The target is a HAD family hydrolase from an uncultured Tessaracoccus species.

Target sequence: MDSLQAIIWDFDGTLVNSEPYWHGEEKRLVAEHDGSWTDEDAVRMVGQHVRVTAQHLAEAMGRPDDGDAVMTELISRVGRRISDRLPYMPGALELVEEASARGIRQCIVTASNQDILDAAMAQLPPAFEFIITADDVTHTKPHPEAYELALQCLDLPASQCVILEDSISGSAAGLAAGGLVVGVPMHQPLDPHPRMAIFDDGLATTNLDRLVDTWRQLKDAE

Starting minibinder sequence: MPLSKKELARKLFIALLRKLGGDYLEIRREPGEPRIFISPSVFREALADFEIDPDIDVEELADRIVKKLKEKGPEKVIDVTIEELREMLR

Predicted structure:
């Protein structure tokens, strides 16, 4: 079969633009405790497990022993923002709908936990067969475990799928799983790789035909 | 060799997805309520109160669940999983 069978979506920074919600609630929480949380602090936390972020917040709040309580509160606040409005990346929802209309299978692989995805679920289209969250794996990106699990669930060879990722760690995870990756970098440039193409303009100007053509070029170059 | 609840949930989810497809693993409890996508972690939560024999036959469990879901509908997947697991562990 010589057609794209599945799209494996990263969530944060690829399908949804959730970073402003995280950054905003981080700043608010620290400010409520008379601490300082700069934009540079927030940028350093991008891609980290929420427990790491929460521990740094707890320290900034003068409560270094309260990491778990801070983590719970942060997740609750961000979840409420997401429940109010899921902030799709430009072009992402359109691409999901187009792929669904053409019978291409889709799933989500995310470093976010189940609570965040539960907050998002009512606003996701019915296009996704399953979601792999941080709670489903032992090793975080850049380890390939989550993408390997997604490929097992799809029961497809990696060569018949395309992984959409915005981050260095996420694209590395997809490549380590043997995947074909289309990078849509958000914060930092991605390192070149023979199995990765980069859409510097994100998804806003992309359609399914461009994605399929790019996948085919990656597959054929193998 | 112990089969952790995470491993069991993962194996069961994979087996059910292959036998039913993704359409059966998307739940809507009531008209107008949010849909719930079933993930391996949702099965892990359903299994939380069981003490699982590492020798459990995951394929047999999946076959039992599939048979019941064809009668009861996909929204019952978690309830049926619990019911069939209780039967197999009896």
């Amino acid at each position: 079969m010589d057609s794209l069978q599945a799209i494996i979506w990263d969530f944060d920074g690829t399908l949804v633009n959730s970073e402003p919600y995280w950054h905003g609630e981080e700043k608010r929480l620290v400010a409520e405790h008379d601490g300082s949380w700069t934009d540079e602090d927030a940028v350093r936390m991008v891609g980290q497990h929420v427990r790491v972020t929460a521990q740094h917040l707890a320290e900034a709040m003068g409560r270094p022993d309260d990491g778990d309580a801070v983590m719970t509160e942060l997740i609750s606040r961000v979840g409420r923002r997401i429940s109010d409005r899921l902030p799709y990346m430009p072009g992402a929802l359109e691409l999901v709908e187009e792929a669904s209309a053409r019978g291409i299978r889709q799933c989500i692989v995310t470093a976010s936990n189940q609570d965040i995805l539960d907050a998002a679920m009512a606003q996701l289209p019915p296009a996704f067969e399953f979601i792999i969250t941080a709670d489903d794996v032992t090793h975080t990106k850049p380890h390939p475990e989550a993408y390997e699990l997604a490929l097992q669930c799809l029961d497809l060879p990696a060569s018949q799928c395309v992984i959409l990722e915005d981050s260095i760690s996420g694209s590395a995870a997809g490549l380590a799983a043997g995947g074909l990756v289309v990078g849509v970098p958000m914060h930092q440039p991605l390192d070149p790789h023979p199995r990765m193409a980069i859409f510097d303009d994100g998804l806003a100007t992309t359609n399914l035909d461009r994605l399929v053509d790019t996948w085919r070029q990656l597959k054929d170059a193998e | 060799m112990p089969l952790s609840k995470k491993e069991l949930a993962r194996k069961l989810f994979i087996a059910l997805l292959r036998k039913l497809g993704g359409d059966y693993l998307e739940i809507r409890r009531e008209p107008g309520e949010p849909r719930i996508f079933i993930s391996p972690s949702v099965f892990r939560e359903a299994l939380a109160d069981f003490e699982i024999d590492p020798d459990i036959d995951v394929e047999e469990l999946a076959d039992r669940i599939v048979k019941k879901l064809k009668e009861k509908g996909p929204e019952k997947v978690i309830d049926v999983t619990i019911e069939e697991l209780r039967e197999m562990l009896r």

All structures and binding outcomes here were predicted computationally, and none was measured in an assay.

The first candidate carried the binder swaps I36->E and P40->D, and its predicted annotation was affinity-reducing. In the starting design, I36 only grazed target M121, while P40 rested against target I132 and D136. The candidate could not be placed on the target with confidence. An aspartate beside target D136 would invite charge repulsion, though either swap could have been responsible. The starting design remained the template, the best design so far.

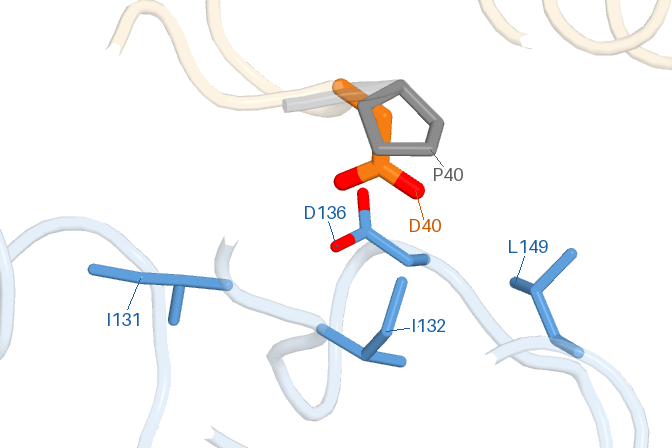
P40->D overlaid on the template's pose near target I132 and D136, with the old side chain gray, the new one orange and target residues blue. Dashes in these pictures mark polar contacts in a single prediction; the description keeps to bonds found in a majority of the models.

The computed verdict on P40->A with R44->E was reduced binding. Binder R44 had donated a hydrogen bond to the backbone of target D135, and no reliable pose emerged after the swaps. Glutamate cannot donate that bond and would add negative charge beside an acidic patch, while alanine offers less packing surface than proline. Both swaps were dropped.

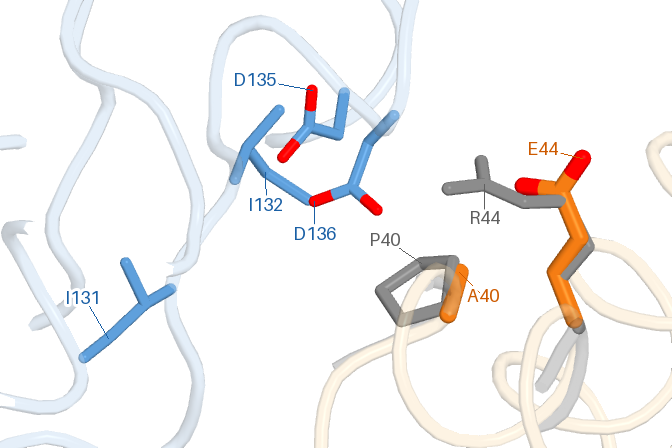
P40->A and R44->E overlaid on the template's pose, with target I131, I132, D135 and D136.

With L17->M and I38->M, the binder was predicted to hold the target more avidly. In the binder's first helix, M17 packed against target F130 and C153, as leucine had. The loop residue I38 had only brushed target F130, whereas M38 made a backbone-to-backbone hydrogen bond with target I131. Flexible methionines may have let the loop settle against this target strand. Binder K6, R10 and I14 also gained packing, although R10 lost its bond to the backbone of target D136. The pair became part of the template.

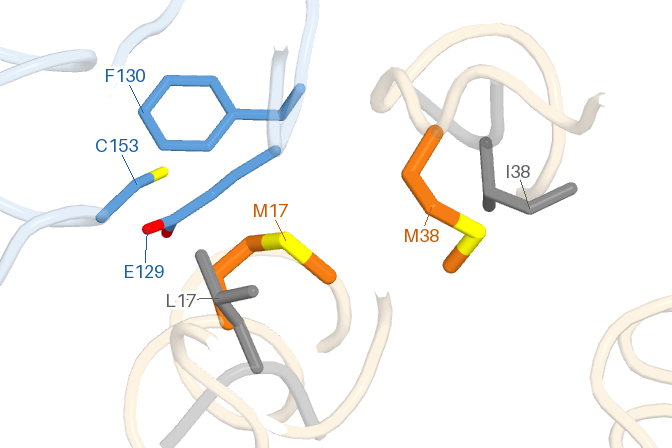
L17->M and I38->M beside target E129, F130 and C153.

Binding-wise, the R10->Y and L25->V variant was modelled as essentially unchanged. Binder Y10 still packed on target L149 but gave up arginine's salt bridge to target E145, and binder K6 lost contact with target V137. Meanwhile, binder V25 touched target F128 as well as E129. Gains may have offset losses, or the lost contacts may have mattered little. The template stood.

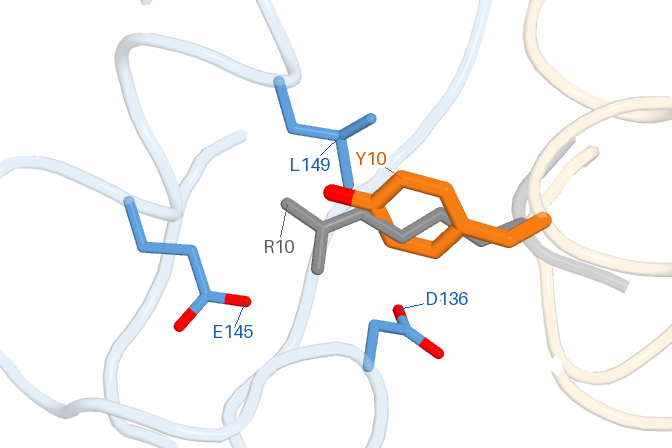
R10->Y with target D136, E145 and L149.

On a quick pass, the prediction for F37->M with P40->W was that they hurt binding. Binder M37 kept phenylalanine's hydrophobic partners, target M121, L124, F128 and I131, and W40 still lay against target D136. Elsewhere, binder Y24 and I36 gained packing, but K6 lost target V137 and R10 no longer packed on target E145. The bulky tryptophan may have shifted the binder, although the contacts did not settle the cause. Neither swap was kept.

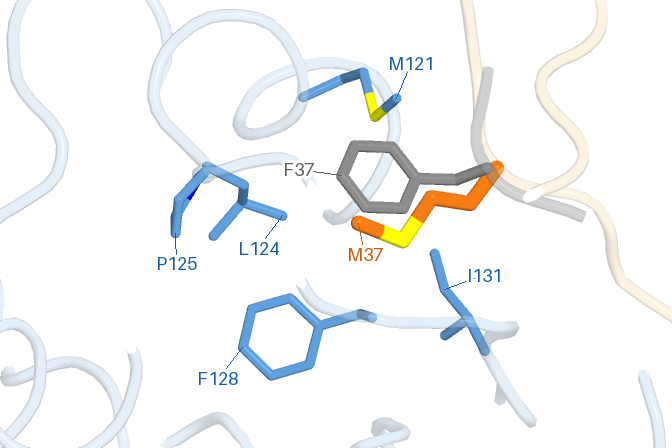
F37->M among target M121, L124, F128 and I131.

The I14->L and R35->K variant was predicted to engage the target far less strongly than the template did. Binder I14 had packed on target L149 and Q152, and R35 had hydrogen-bonded to the backbone of target M121, A122 and L124. Although both swaps were conservative, the resulting pose was too uncertain to read. Leucine branches farther from the backbone than isoleucine and may have fitted poorly, but its effect was not isolated. The pair was discarded.

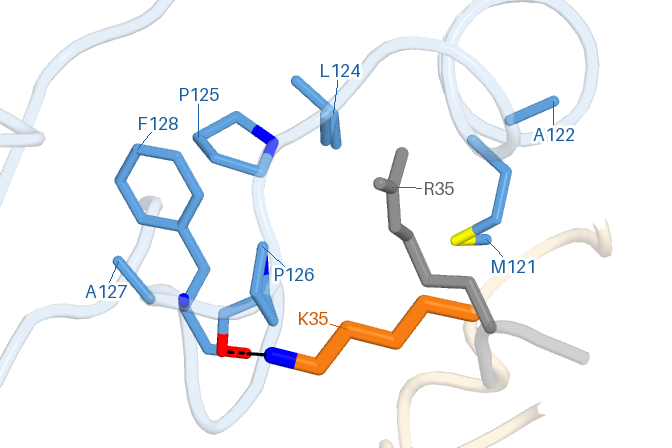
R35->K near target M121, A122 and L124.

For R18->E with R35->E, the predicted annotation was strongly affinity-reducing. Binder R18 had formed a salt bridge with target D155 and a hydrogen bond to the backbone of target Q152. No dependable pose was found. Glutamate at 18 would face a like charge, and at 35 it would face backbone carbonyl oxygens, so repulsion was plausible at either site. The template was retained.

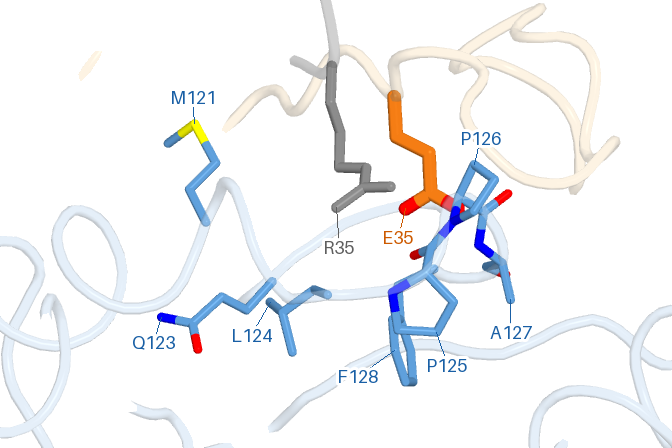
R35->E overlaid on the template's pose, near target M121, L124 and P125.

The modelled verdict on I14->N with L25->N was sharply reduced binding. Binder I14 had lain against target L149 and Q152, and L25 against target E129, but the candidate had no trustworthy placement. Asparagine is costly to bury without hydrogen-bond partners and is a poor helix former, so it probably suited position 14 badly. These swaps were set aside.

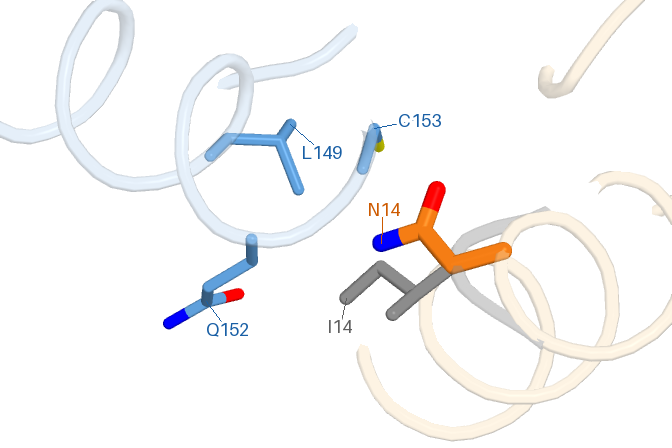
I14->N overlaid on the template's pose, beside target L149, Q152 and C153.

With M17->Y and R18->Y, the binder was expected to bind far less avidly. Binder M17 had fitted against target F130 and C153, with R18 reaching target D155. Where the new side chains lay remained uncertain. Adjacent aromatic rings may simply have been too bulky for this stretch of the interface. Neither was carried forward.

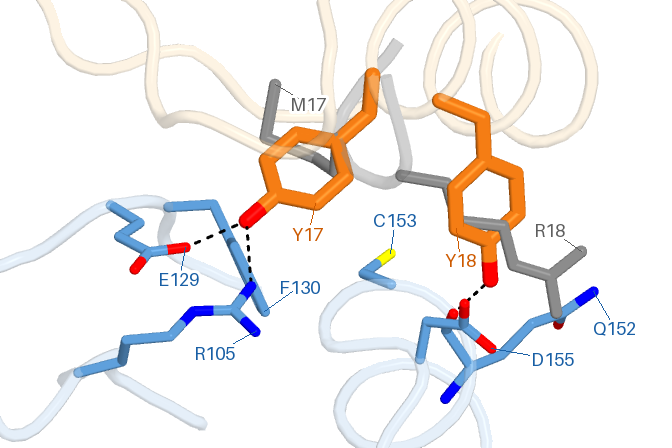
M17->Y and R18->Y near target F130, Q152, C153 and D155.

Predicted binding was severely impaired in the M17->F and S39->A variant. Alanine removed the hydroxyl through which binder S39 had bonded to target Q114, and a ring again replaced the methionine facing target F130 and C153. No pose was convincing. Together with the tyrosine result, this suggested that position 17 preferred an aliphatic chain, though neither ring was tested alone. The template stayed as it was.

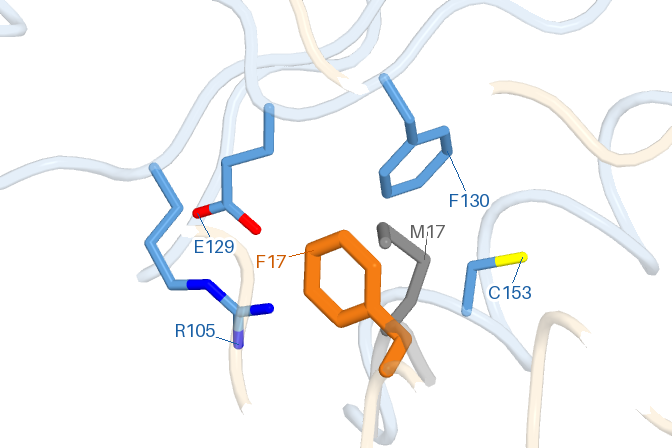
M17->F with target R105, E129, F130 and C153.

A quick pass on K6->I with I14->F pointed to a large loss of predicted binding. Binder K6 had hydrogen-bonded to the backbone of target V137, which an isoleucine side chain cannot do, and the candidate could not be reliably positioned. Leucine, asparagine and phenylalanine at binder position 14 had now each accompanied a steep drop, suggesting that the surface around target L149 and Q152 favored isoleucine's particular shape. Both swaps were rejected.

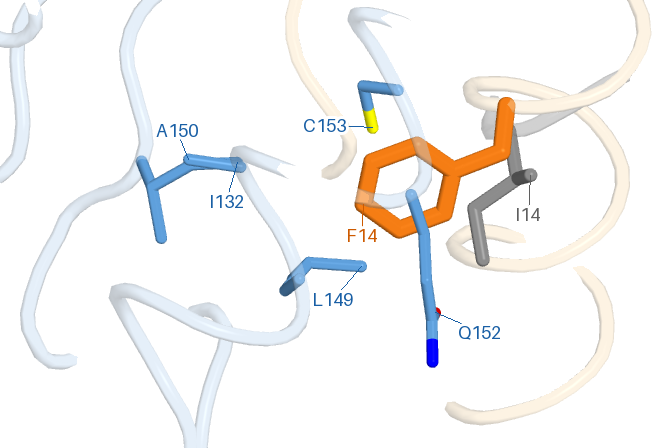
I14->F overlaid on the template's pose, near target L149, Q152 and C153.

The F13->M and M38->Y variant was computed to engage the target about as strongly as the template did. Binder M13 kept the packing on target F130 and C153, and Y38 kept the backbone bond to target I131, while binder R10 lost its packing on target E145. A main-chain bond needs no particular side chain, which may explain the tolerance at 38. The template was not replaced.

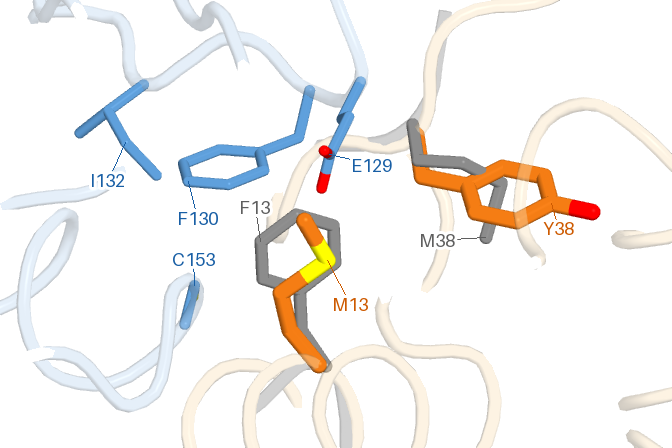
F13->M and M38->Y beside target E129, F130, I132 and C153.

The predicted annotation for R35->P with V42->I was affinity-enhancing. Binder P35 only skimmed target M121, giving up arginine's hydrogen bonds to the target backbone, and neither valine nor isoleucine at binder position 42 touched the target consistently. The contacts therefore did not explain the gain. Proline may have stiffened the loop in a useful shape, or isoleucine may have steadied the binder's second helix. Loss of the arginine's bonds alone now seemed an unlikely reason for the earlier drops. Both swaps joined the template.

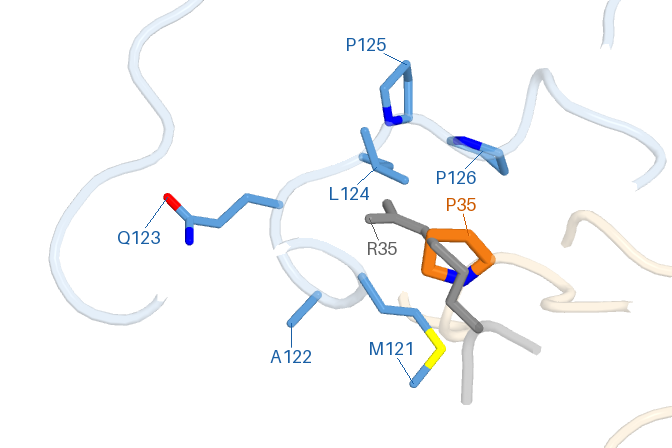
R35->P near target M121, A122 and L124.

The computed verdict on K6->R with R18->V was roughly unchanged binding. Binder R6 bonded to the backbone of target D135 as well as V137. Binder V18 still packed on target D155 but lost the salt bridge and the bond to target Q152. Either the changes balanced, or the salt bridge was worth little. The template kept K6 and R18.

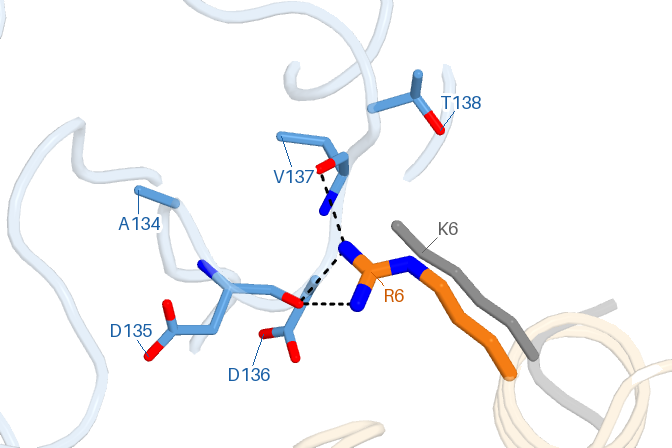
K6->R with target D135, D136 and V137.

With K6->S and R18->H, the binder was predicted to bind less avidly. Binder S6 made no lasting target contact, probably being too short to reach target V137. Binder H18 kept the bond to target Q152 and packed on target C153 and D155, but formed no salt bridge. Since valine at 18 had been tolerated alongside R6, losing the long donor at 6 may have contributed. Neither swap was adopted.

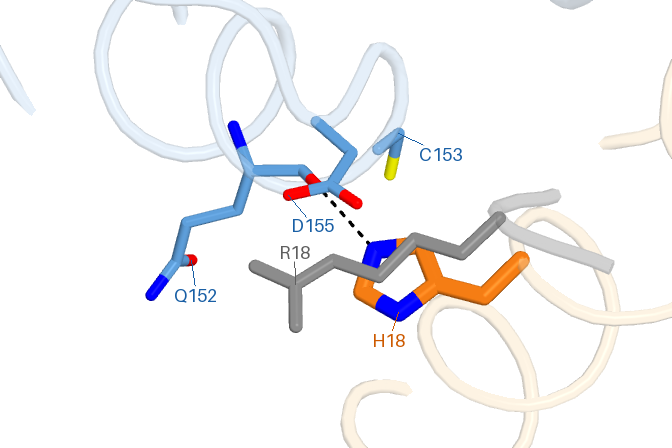
R18->H beside target Q152, C153 and D155.

Binding-wise, the I36->V and F37->M variant was predicted to be greatly improved. Binder I36 had lacked a stable contact in this template, whereas V36 packed on target D118. Binder F37 had touched target M121 and I131; M37 added target L117 and L124, and its backbone hydrogen-bonded to target Q114 and D118. Binder R29 gained a salt bridge to target D118, Y24 packed on target P126, and S39 recovered its bond to target Q114. These gains apparently outweighed losing the binder's L25 packing on target E129 and its R44 salt bridge to target D136. Slimmer side chains may have let the loop sit closer. F37->M had accompanied a drop when paired with P40->W on an earlier template, so any benefit seemed to depend on context. This candidate became the template.

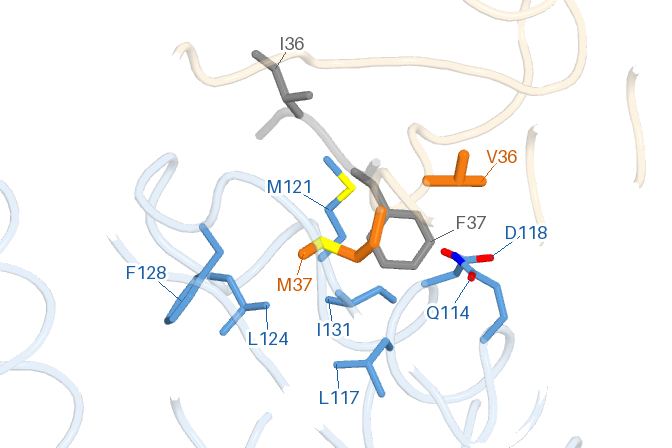
I36->V and F37->M among target Q114, L117, D118, M121, L124 and I131.

That design was the best overall, with a confidently modelled interface and far better predicted binding than the start. It carried L17->M, R35->P, I36->V, F37->M, I38->M and V42->I.

Final sequence: MPLSKKELARKLFIALMRKLGGDYLEIRREPGEPPVMMSPSIFREALADFEIDPDIDVEELADRIVKKLKEKGPEKVIDVTIEELREMLR

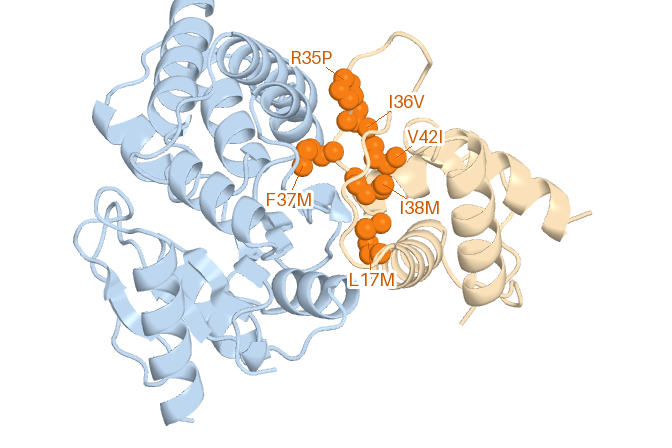
The final complex, with the target pale blue, the binder pale orange and side chains that differ from the start as orange spheres.

Although every swap was tested in a pair, the predictions favored a consistent pattern. The binder's first helix should cover target F130, L149, Q152 and C153 with nonpolar side chains: phenylalanine or methionine at 13, isoleucine at 14 and methionine at 17. The binder loop did best with P35, V36 and a flexible M37 reaching target L117, M121, L124 and I131. The main chain at binder position 38 paired with target I131, and binder S39 bonded to target Q114.

Around these patches, the predictions favored a long lysine or arginine at binder position 6 for the backbone of target V137, and P40, S41 and R44 against target D135 and D136. Binder arginines at 10, 18 and 29 complemented target E145, D155 and D118, though those at 10 and 18 were replaceable in some pairings. The predictions argued against acidic side chains facing this acidic surface, aromatic rings at binder position 17, and replacing binder I14 or P40.